The target was a nuclear transport factor 2 family protein from *Amycolatopsis*, possibly a single domain of it.

Target sequence: MAHEELIDLEQQGWQALMATPAAARKFYDSVFDDRVVVLLSDLPPIRARDEALDALCGAVWEEFRLHGLRCVQVSEGTGVVRYSIAATRSALPYSAQVSSVYARRAGGWKLTFHQRTRR

Starting nanobody, the first baseline: EVQLVESGGGLVQAGGSLRLSCAASGFTVGLSSTYWYRQAPGKEREWVAAIQPNGSTNYADSVKGRFTISRDNSKNTVYLQMNSLKPEDTAVYYCNVLVRLSEDDIQNYWGQGTQVTVSS

The predicted pose of the binder on its target:
Amino acid sequence: MAHEELIDLEQQGWQALMATPAAARKFYDSVFDDRVVVLLSDLPPIRARDEALDALCGAVWEEFRLHGLRCVQVSEGTGVVRYSIAATRSALPYSAQVSSVYARRAGGWKLTFHQRTRR
Amino acid sequence: EVQLVESGGGLVQAGGSLRLSCAASGFTVGLSSTYWYRQAPGKEREWVAAIQPNGSTNYADSVKGRFTISRDNSKNTVYLQMNSLKPEDTAVYYCNVLVRLSEDDIQNYWGQGTQVTVSS
Repeated sequence: MAHEELIDLEQQGWQALMATPAAARKFYDSVFDDRVVVLLSDLPPIRARDEALDALCGAVWEEFRLHGLRCVQVSEGTGVVRYSIAATRSALPYSAQVSSVYARRAGGWKLTFHQRTRR
Repeated sequence: EVQLVESGGGLVQAGGSLRLSCAASGFTVGLSSTYWYRQAPGKEREWVAAIQPNGSTNYADSVKGRFTISRDNSKNTVYLQMNSLKPEDTAVYYCNVLVRLSEDDIQNYWGQGTQVTVSS
């Protein structure tokens, strides 16, 4: 079922962010679609792959909780995972609403859109 | 209440072995992903090894072939067998689990850590 796969990918991403910047970068590089768009609060949309990797993978994440997990498959090849996150980043509290869109490609599910809205 | 207690750390000579334990309570360890991390003084925390509910394991390149993660469900405990230890392995070792608290709630938990010191 695509729901389990997509939820697994989201939690793998957060777990990689807790590991090392290199591990996080490896994970996101493996799942980013060629045309990935990343939206982070207070920043313009990020459309360049390396810029998206830098933006997501630079911080030290220490702990997290995902709450309100929902997965909606909008077509056979497209699914959306949404949730809220409460976490600690570089010793400071962080919370956001998260939406991730995955598209099915020959090599598996690829992340095409990732948005974090703080608070 | 979810709790994790690491044990098995200590002082060992280079080339020696240690087995770390992560004893879990408040959840079933076989239903959760379990991770070992380590942090040396002044360094960023680094991931070491993982075991998934289905038994799949993964290792950081720096420990592959020397460390083995395993799980004993009857004791609700995860282990890290560390062989051929090097001074570079000196760190506080932490276990971390990813617990599915409900169908829409996931949280990680940390243990207190156990010190491993490898002398040359």

All structures and binding effects described here were computed, and none was measured in an experiment; residues are numbered sequentially along each chain.

## Round 1: N96D + D104N

This pair of swaps, both in the binder's CDR3 loop, was predicted to destabilize the complex by a large margin, so the baseline stayed as it was. In the baseline, N96 hydrogen-bonded to the target's Q15, while D104 paired backbone to backbone with G68 and L69 and rested against G68. With both swaps in place, the model gave no reliable placement for the binder. One swap added a negative charge and the other removed one, so a charge mismatch is a possible cause, but the round cannot say at which position.

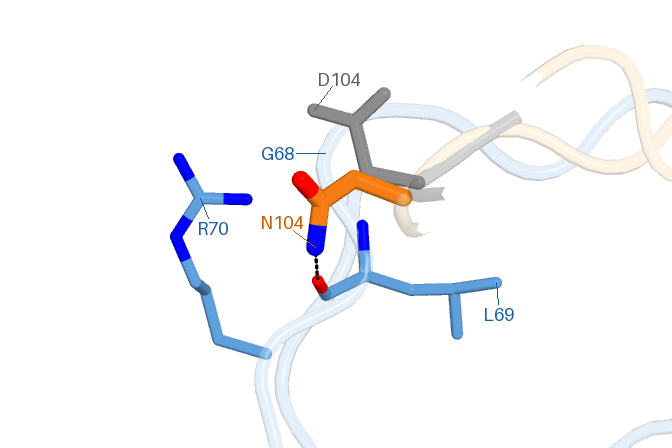
Close-up of D104N near target residues G68, L69 and R70, with the old side chain in gray, the new one in orange and the target in blue. Here and below, any dashes link polar atoms that lie close in one sampled model; only those that persist from model to model count as bonds in the text.

## Round 2: D104M

Swapping D104 alone for methionine made almost no difference in the prediction, and the baseline was kept. M104 held the same backbone pairing with G68 and L69, still touched G68, and also reached R70. The likely reason is that the backbone does most of the work here, so a change of side chain matters little.

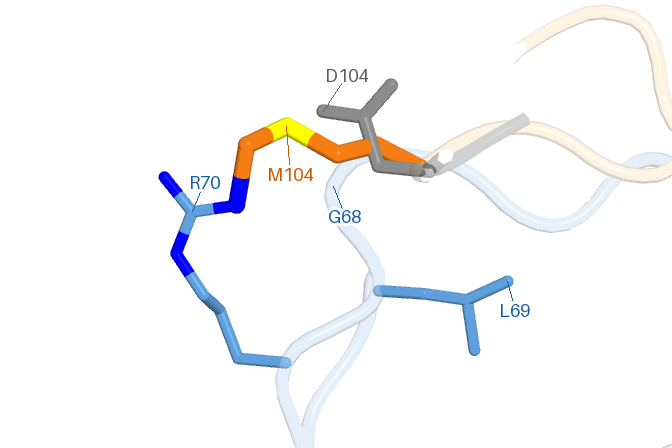
Close-up of D104M beside target residues G68, L69 and R70.

## Round 3: L98A

This CDR3 swap came out far ahead in the prediction and became the new baseline. L98 had lain against the target's Q11 and F64; the much smaller A98 kept only Q11. Other binder residues gained contacts: Y35 hydrogen-bonded to Q11, the Y37 side chain to the backbone of Q15, and R45 paired backbone to backbone with T20. W47 lost its contact with A19. Trimming the side chain may have let the neighboring residues settle closer to the target.

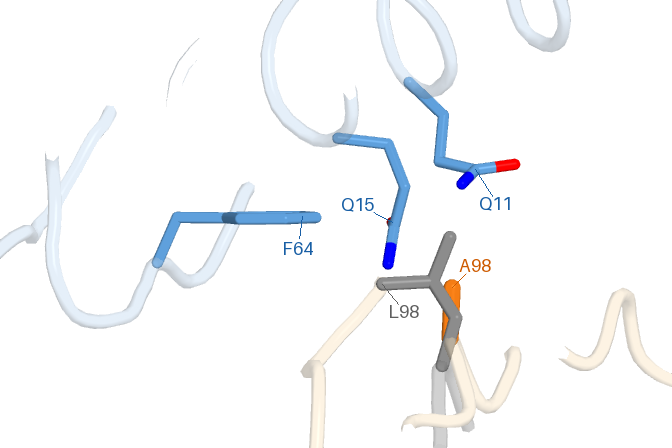
Close-up of L98A with target residues Q11, Q15 and F64.

## Round 4: N96R + A98S

Together these CDR3 swaps were predicted to destabilize the complex severely, and the baseline was unchanged. N96 had been hydrogen-bonded to Q15 and A98 had sat against Q11, but the model could not place the new binder with any confidence. Arginine is much longer than asparagine and carries a charge, which may not suit the space beside Q15. The serine was not tested alone, so its share is unknown.

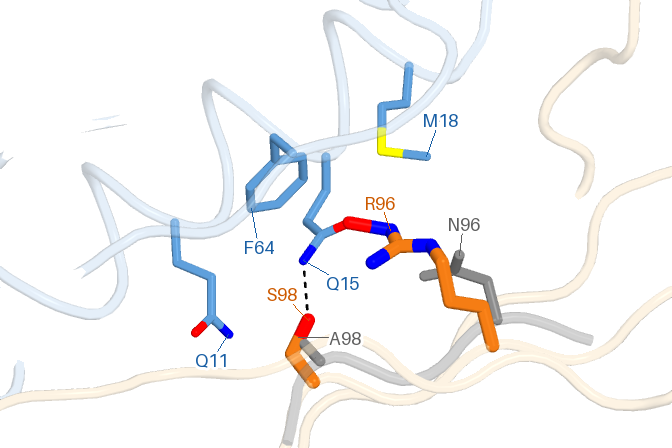
Close-up of N96R and A98S around target residues Q11, Q15, M18 and F64.

## Round 5: S33P + A98V + N108R

The triple swap fell far behind in the prediction and was dropped. In the baseline, S33 in CDR1 made only slight contact with Q11, and A98 lay against Q11. N108 in CDR3 did more: it touched M18 and F64, paired with F64 through its backbone, and used its side chain to hydrogen-bond to F64's backbone. The variant had no dependable pose. The long, charged R108 seems a poor substitute for a compact amide, though the three swaps cannot be separated.

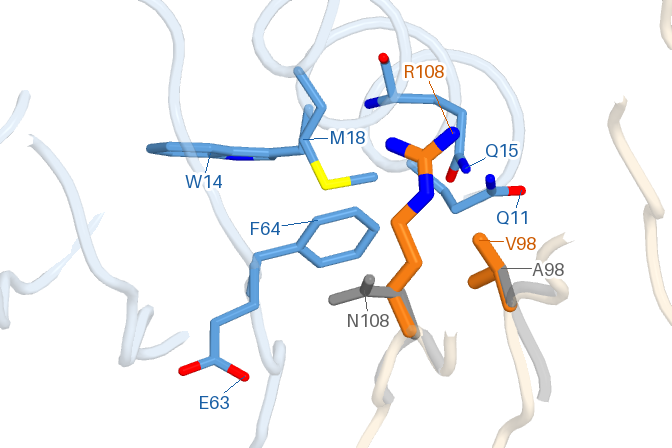
Close-up of N108R and A98V, laid onto the earlier design's pose, with target residues Q11, W14, Q15, M18, E63 and F64.

## Round 6: Y35V + Q107R

This pair, one swap in CDR1 and one in CDR3, came out ahead in the prediction and was carried forward. V35 gave up the tyrosine's hydrogen bond to Q11 but still lay against Q15, and R107 stayed against the target's R65 as Q107 had. Nearby, S33 now hydrogen-bonded to Q15 through both its backbone and its side chain, and E44 met T20. In exchange, Y37 lost a hydrogen bond to Q15, and D105 its contact with H67. The smaller valine may have given S33 room to approach, but neither swap can be credited separately.

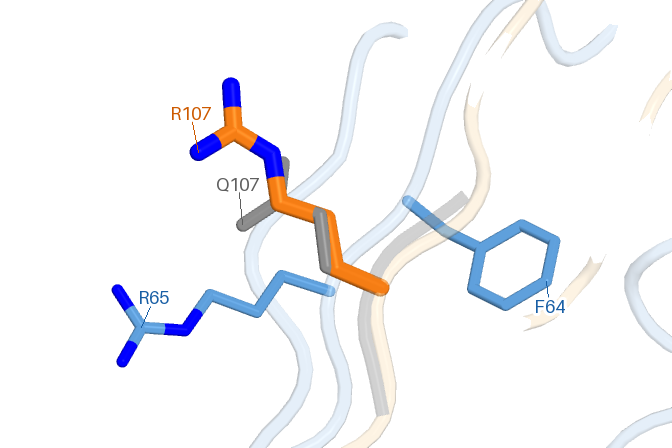
Close-up of Q107R beside target residues F64 and R65.

## Round 7: N96T

On its own, this swap was predicted to destabilize the complex by a wide margin, leaving the baseline in place. N96 had been hydrogen-bonded to Q15; with threonine there, the model no longer found a pose it could trust. Threonine can also form hydrogen bonds, but it lacks the amide group of asparagine, and that amide may be what suits Q15.

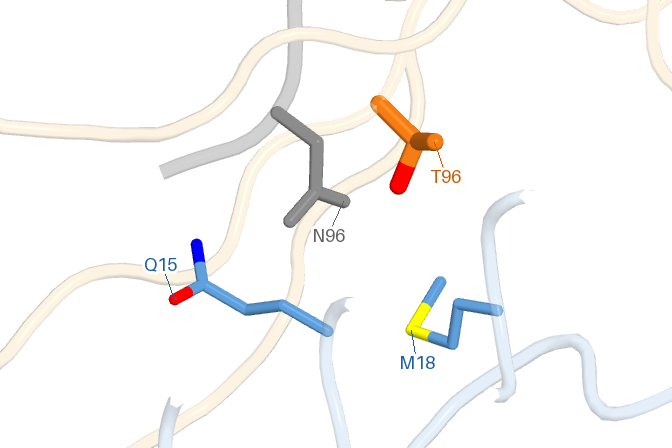
Close-up of N96T with target residues Q15 and M18.

## Round 8: Q52N

This single swap in CDR2 fell far behind in the prediction, and the baseline stood. Q52 had rested against the target's Q12, whereas N52 made only marginal contact with it, probably because its side chain is one carbon shorter. S33's side chain also switched its hydrogen bond from Q15 to Q11, and E44 moved off T20. These changes look modest beside so large a predicted loss, and the contacts do not fully explain it.

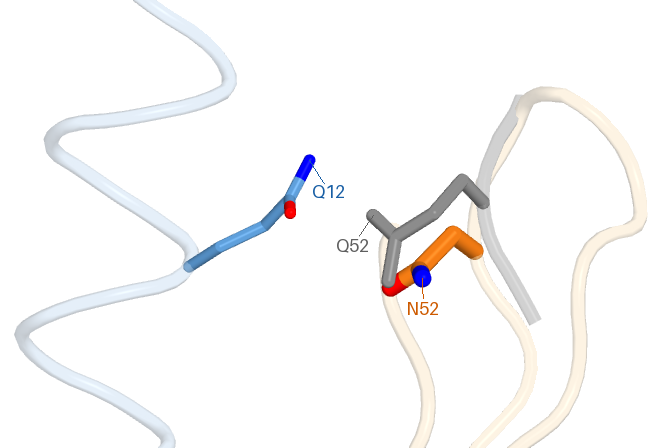
Close-up of Q52N beside target residue Q12.

## Round 9: S33I

The isoleucine swap in CDR1 was predicted to destabilize the complex strongly and was not kept. S33 had hydrogen-bonded to Q15 through backbone and side chain; I33 lost both bonds and lay against Q12 instead. W47 gained A19, but Y37 lost M18, E44 lost T20, and the backbone of Y59 lost its hydrogen bond to K26. A greasy side chain is probably a poor match for a patch made of D8, Q11, Q12 and Q15, all polar.

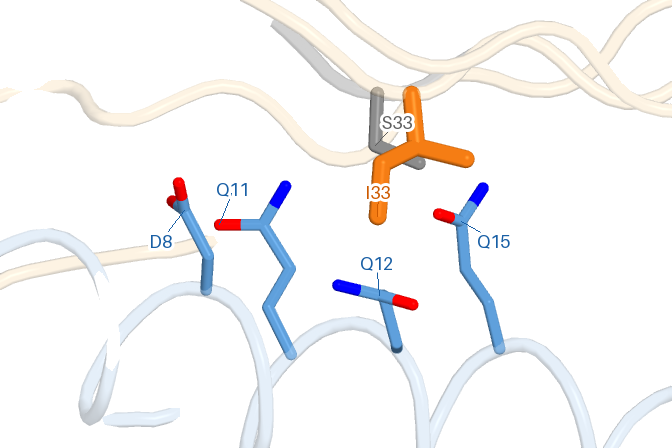
Close-up of S33I with target residues D8, Q11, Q12 and Q15.

## Round 10: S33G + I106V + R107Y

These three swaps together came out far behind in the prediction, so the baseline held. G33 kept the backbone hydrogen bond to Q15 but had no side chain to make the other. In CDR3, V106 still paired with L66 through its backbone and touched L66 and Q11, but no longer L69, while Y107 remained against R65. Elsewhere, R100 gained contact with Q11, and E44, R45 and Y59 lost theirs with T20, T20 and K26. Valine's smaller size may explain the lost reach to L69; how much each swap cost is unknown.

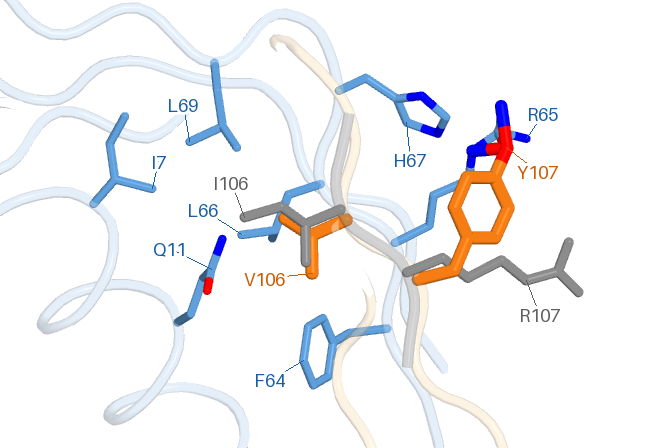
Close-up of I106V and R107Y near target residues I7, Q11, F64, R65, L66, H67 and L69.

## Round 11: N108H

Histidine at this CDR3 position was predicted to destabilize the complex by a large margin, and the baseline was retained. N108 had touched M18, E63 and F64, paired with F64 through its backbone, and hydrogen-bonded to F64's backbone through its side chain. The model could not place the histidine variant reliably. The bulkier ring probably fits this tight, well-used spot less well than the compact amide.

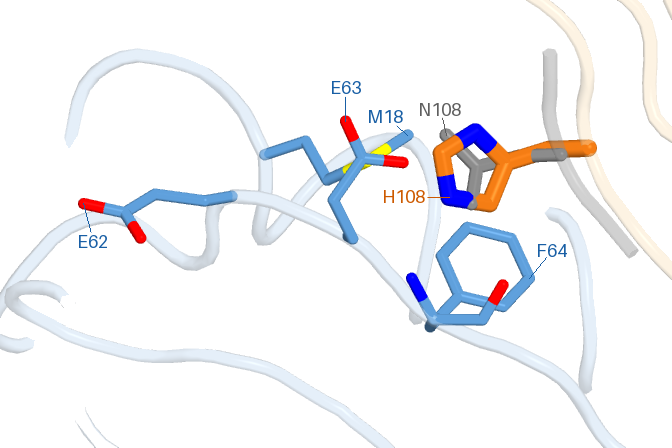
Close-up of N108H with target residues M18, E62, E63 and F64.

## Round 12: D104I + D105P

This neighboring pair in CDR3 fell far behind in the prediction and was set aside. D104 had been paired with the backbones of G68 and L69, and D105 had formed a salt bridge with R65. Neither survived in a trustworthy pose. Since D104M had been tolerated on an earlier baseline, the proline is the likelier culprit: it stiffens the chain and cannot donate a backbone hydrogen bond. Without a separate test, that remains a suspicion.

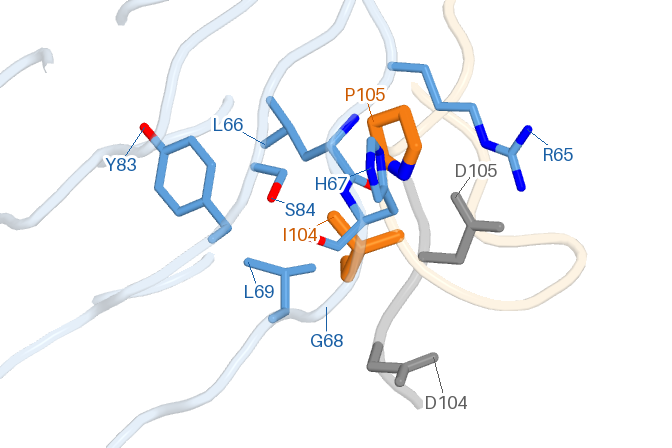
Close-up of D104I and D105P, laid onto the earlier design's pose, with target residues R65, L66, H67, G68, L69, Y83 and S84.

## Round 13: N96L + V97I + I106M

The three CDR3 swaps were predicted to destabilize the complex greatly, and the baseline did not change. L96 traded the hydrogen bond to Q15 for contact with M18. V97 had brushed Q15, and I97 brushed M18. M106 kept its backbone pairing with L66 and touched more residues (Q11, W14, Q15, F64 and L66), but not L69. The whole binder shifted: S33 lost both bonds to Q15, and V35 moved from Q15 to A19. Leucine's inability to hydrogen-bond with Q15 may have contributed, though the swaps cannot be told apart.

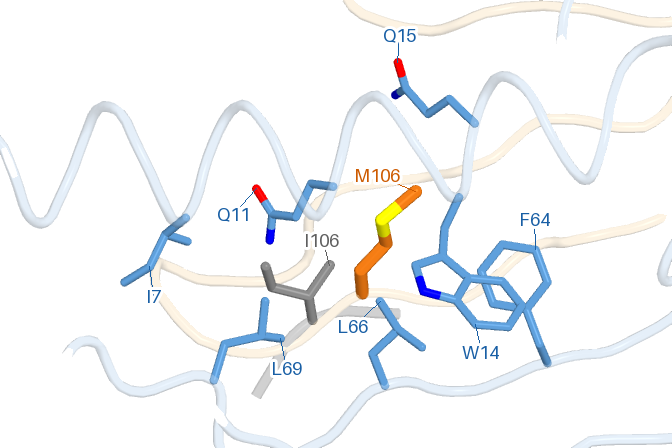
Close-up of I106M with target residues I7, Q11, W14, Q15, F64, L66 and L69.

## Round 14: S33N + D105T + R107Q

This trio came out ahead in the prediction and became the new baseline. N33 gave up serine's two hydrogen bonds for light contact with D8, Q11, Q12 and Q15, and T105 replaced the salt bridge to R65 with simple contact. Q107, the residue present at the start, hydrogen-bonded to R65 and, through its side chain, to the backbone of F64. Removing a positive charge from beside R65 may have helped, but the gain belongs to the three swaps jointly.

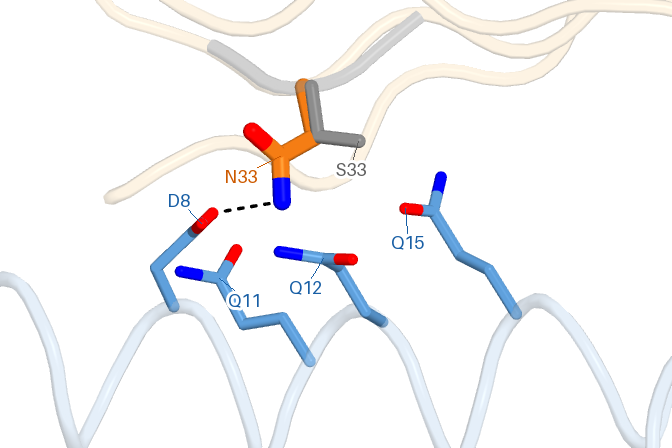
Close-up of S33N with target residues D8, Q11, Q12 and Q15.

## Round 15: D104E

Lengthening this acid by one carbon left the prediction essentially level, and the baseline was kept. D104 had formed a salt bridge with R70 and touched G68 and L69. E104 lost the salt bridge and the contact with L69, yet kept the backbone pairing with G68 and L69. As with methionine, that pairing probably matters more than the side chain.

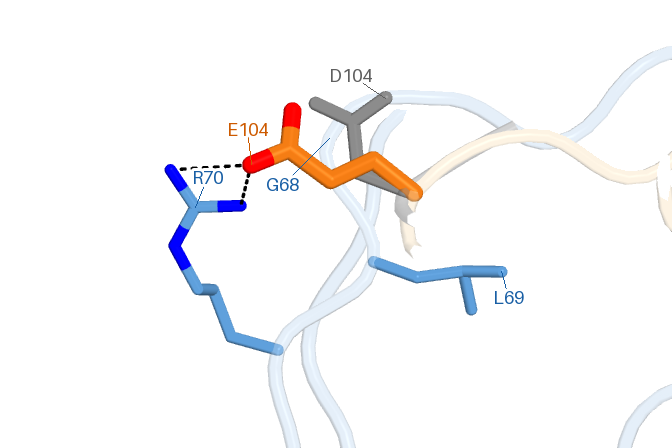
Close-up of D104E beside target residues G68, L69 and R70.

## Round 16: N33W + A98Q

This last pair was predicted to destabilize the complex heavily and was rejected. W33 lay against Q12 and Q15, while Q98 hydrogen-bonded to Q11, including its backbone, and touched Q15 and F64. Meanwhile E44 and R45 lost T20, and W47 moved from A23 to A19. The added bulk may have disturbed the surrounding fit despite the new contacts, but the round does not show which swap did the harm.

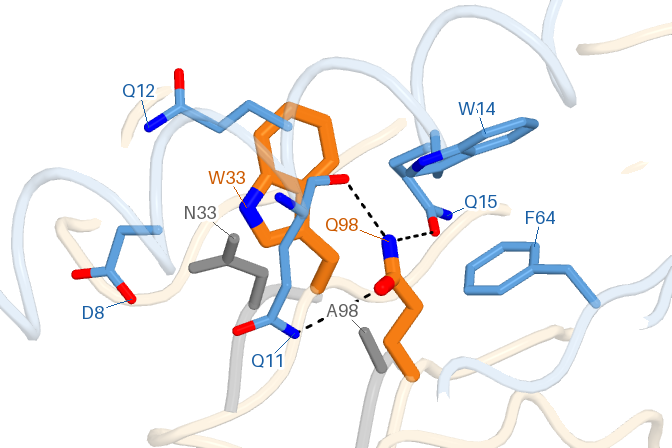
Close-up of N33W and A98Q with target residues D8, Q11, Q12, W14, Q15 and F64.

## The final design and what this target wants

The best design overall was the one from round 14, predicted to bind far better than the start. It differs from the start by S33N, Y35V, L98A and D105T.

Final nanobody: EVQLVESGGGLVQAGGSLRLSCAASGFTVGLSNTVWYRQAPGKEREWVAAIQPNGSTNYADSVKGRFTISRDNSKNTVYLQMNSLKPEDTAVYYCNVAVRLSEDTIQNYWGQGTQVTVSS

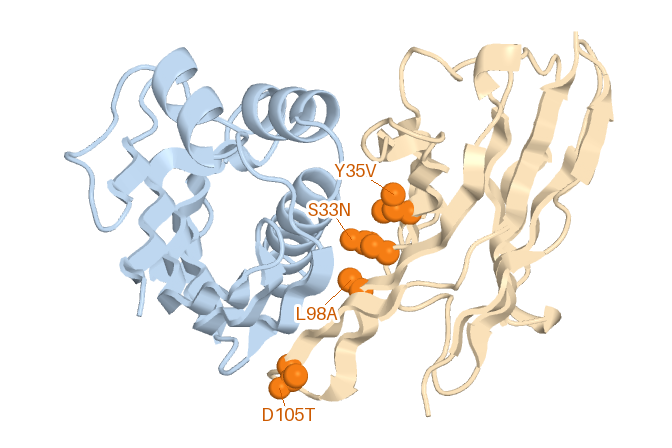
The whole final complex, with the target in pale blue, the binder in pale orange and the side chains that differ from the start as orange spheres.

The predictions favor a binder whose CDR3 runs along the target's F64–L69 stretch while its other residues meet the helix carrying Q11, Q12 and Q15. Two asparagines look hardest to replace. N96 faces Q15, and threonine alone was predicted to be very costly there; aspartate, arginine and leucine also failed, though always alongside other swaps. N108 holds the backbone of F64, and histidine alone was strongly disfavored, as was arginine in a group. A compact amide is the safest choice at both positions.

Position 98 favors a small side chain: alanine in place of leucine gave the one large gain that a single swap can claim. Serine, valine and glutamine appeared only in combinations that did badly, so their own effects are uncertain. Q52 should keep its full length to reach Q12.

Position 104 tolerates aspartate, methionine or glutamate, provided the backbone pairing with G68 and L69 remains. Proline next to it is best avoided, though it was tested only together with D104I. At 106, isoleucine touches both L66 and L69; valine and methionine lost L69 in groups that fared badly.

Position 33 faces polar residues, and isoleucine alone was clearly disfavored. Asparagine is a reasonable choice, but its benefit was never separated from T105 and Q107. Valine at 35 likewise improved the prediction only in company. Near R65, a neutral, hydrogen-bonding glutamine at 107 is sensible, although arginine was also part of an improving pair.

Several other contacts in the final model were never tested by a swap: R100 with E4, D61 with K26, and the framework residues Y37, R45 and W110 around M18, T20 and E62. Keeping them is the cautious course.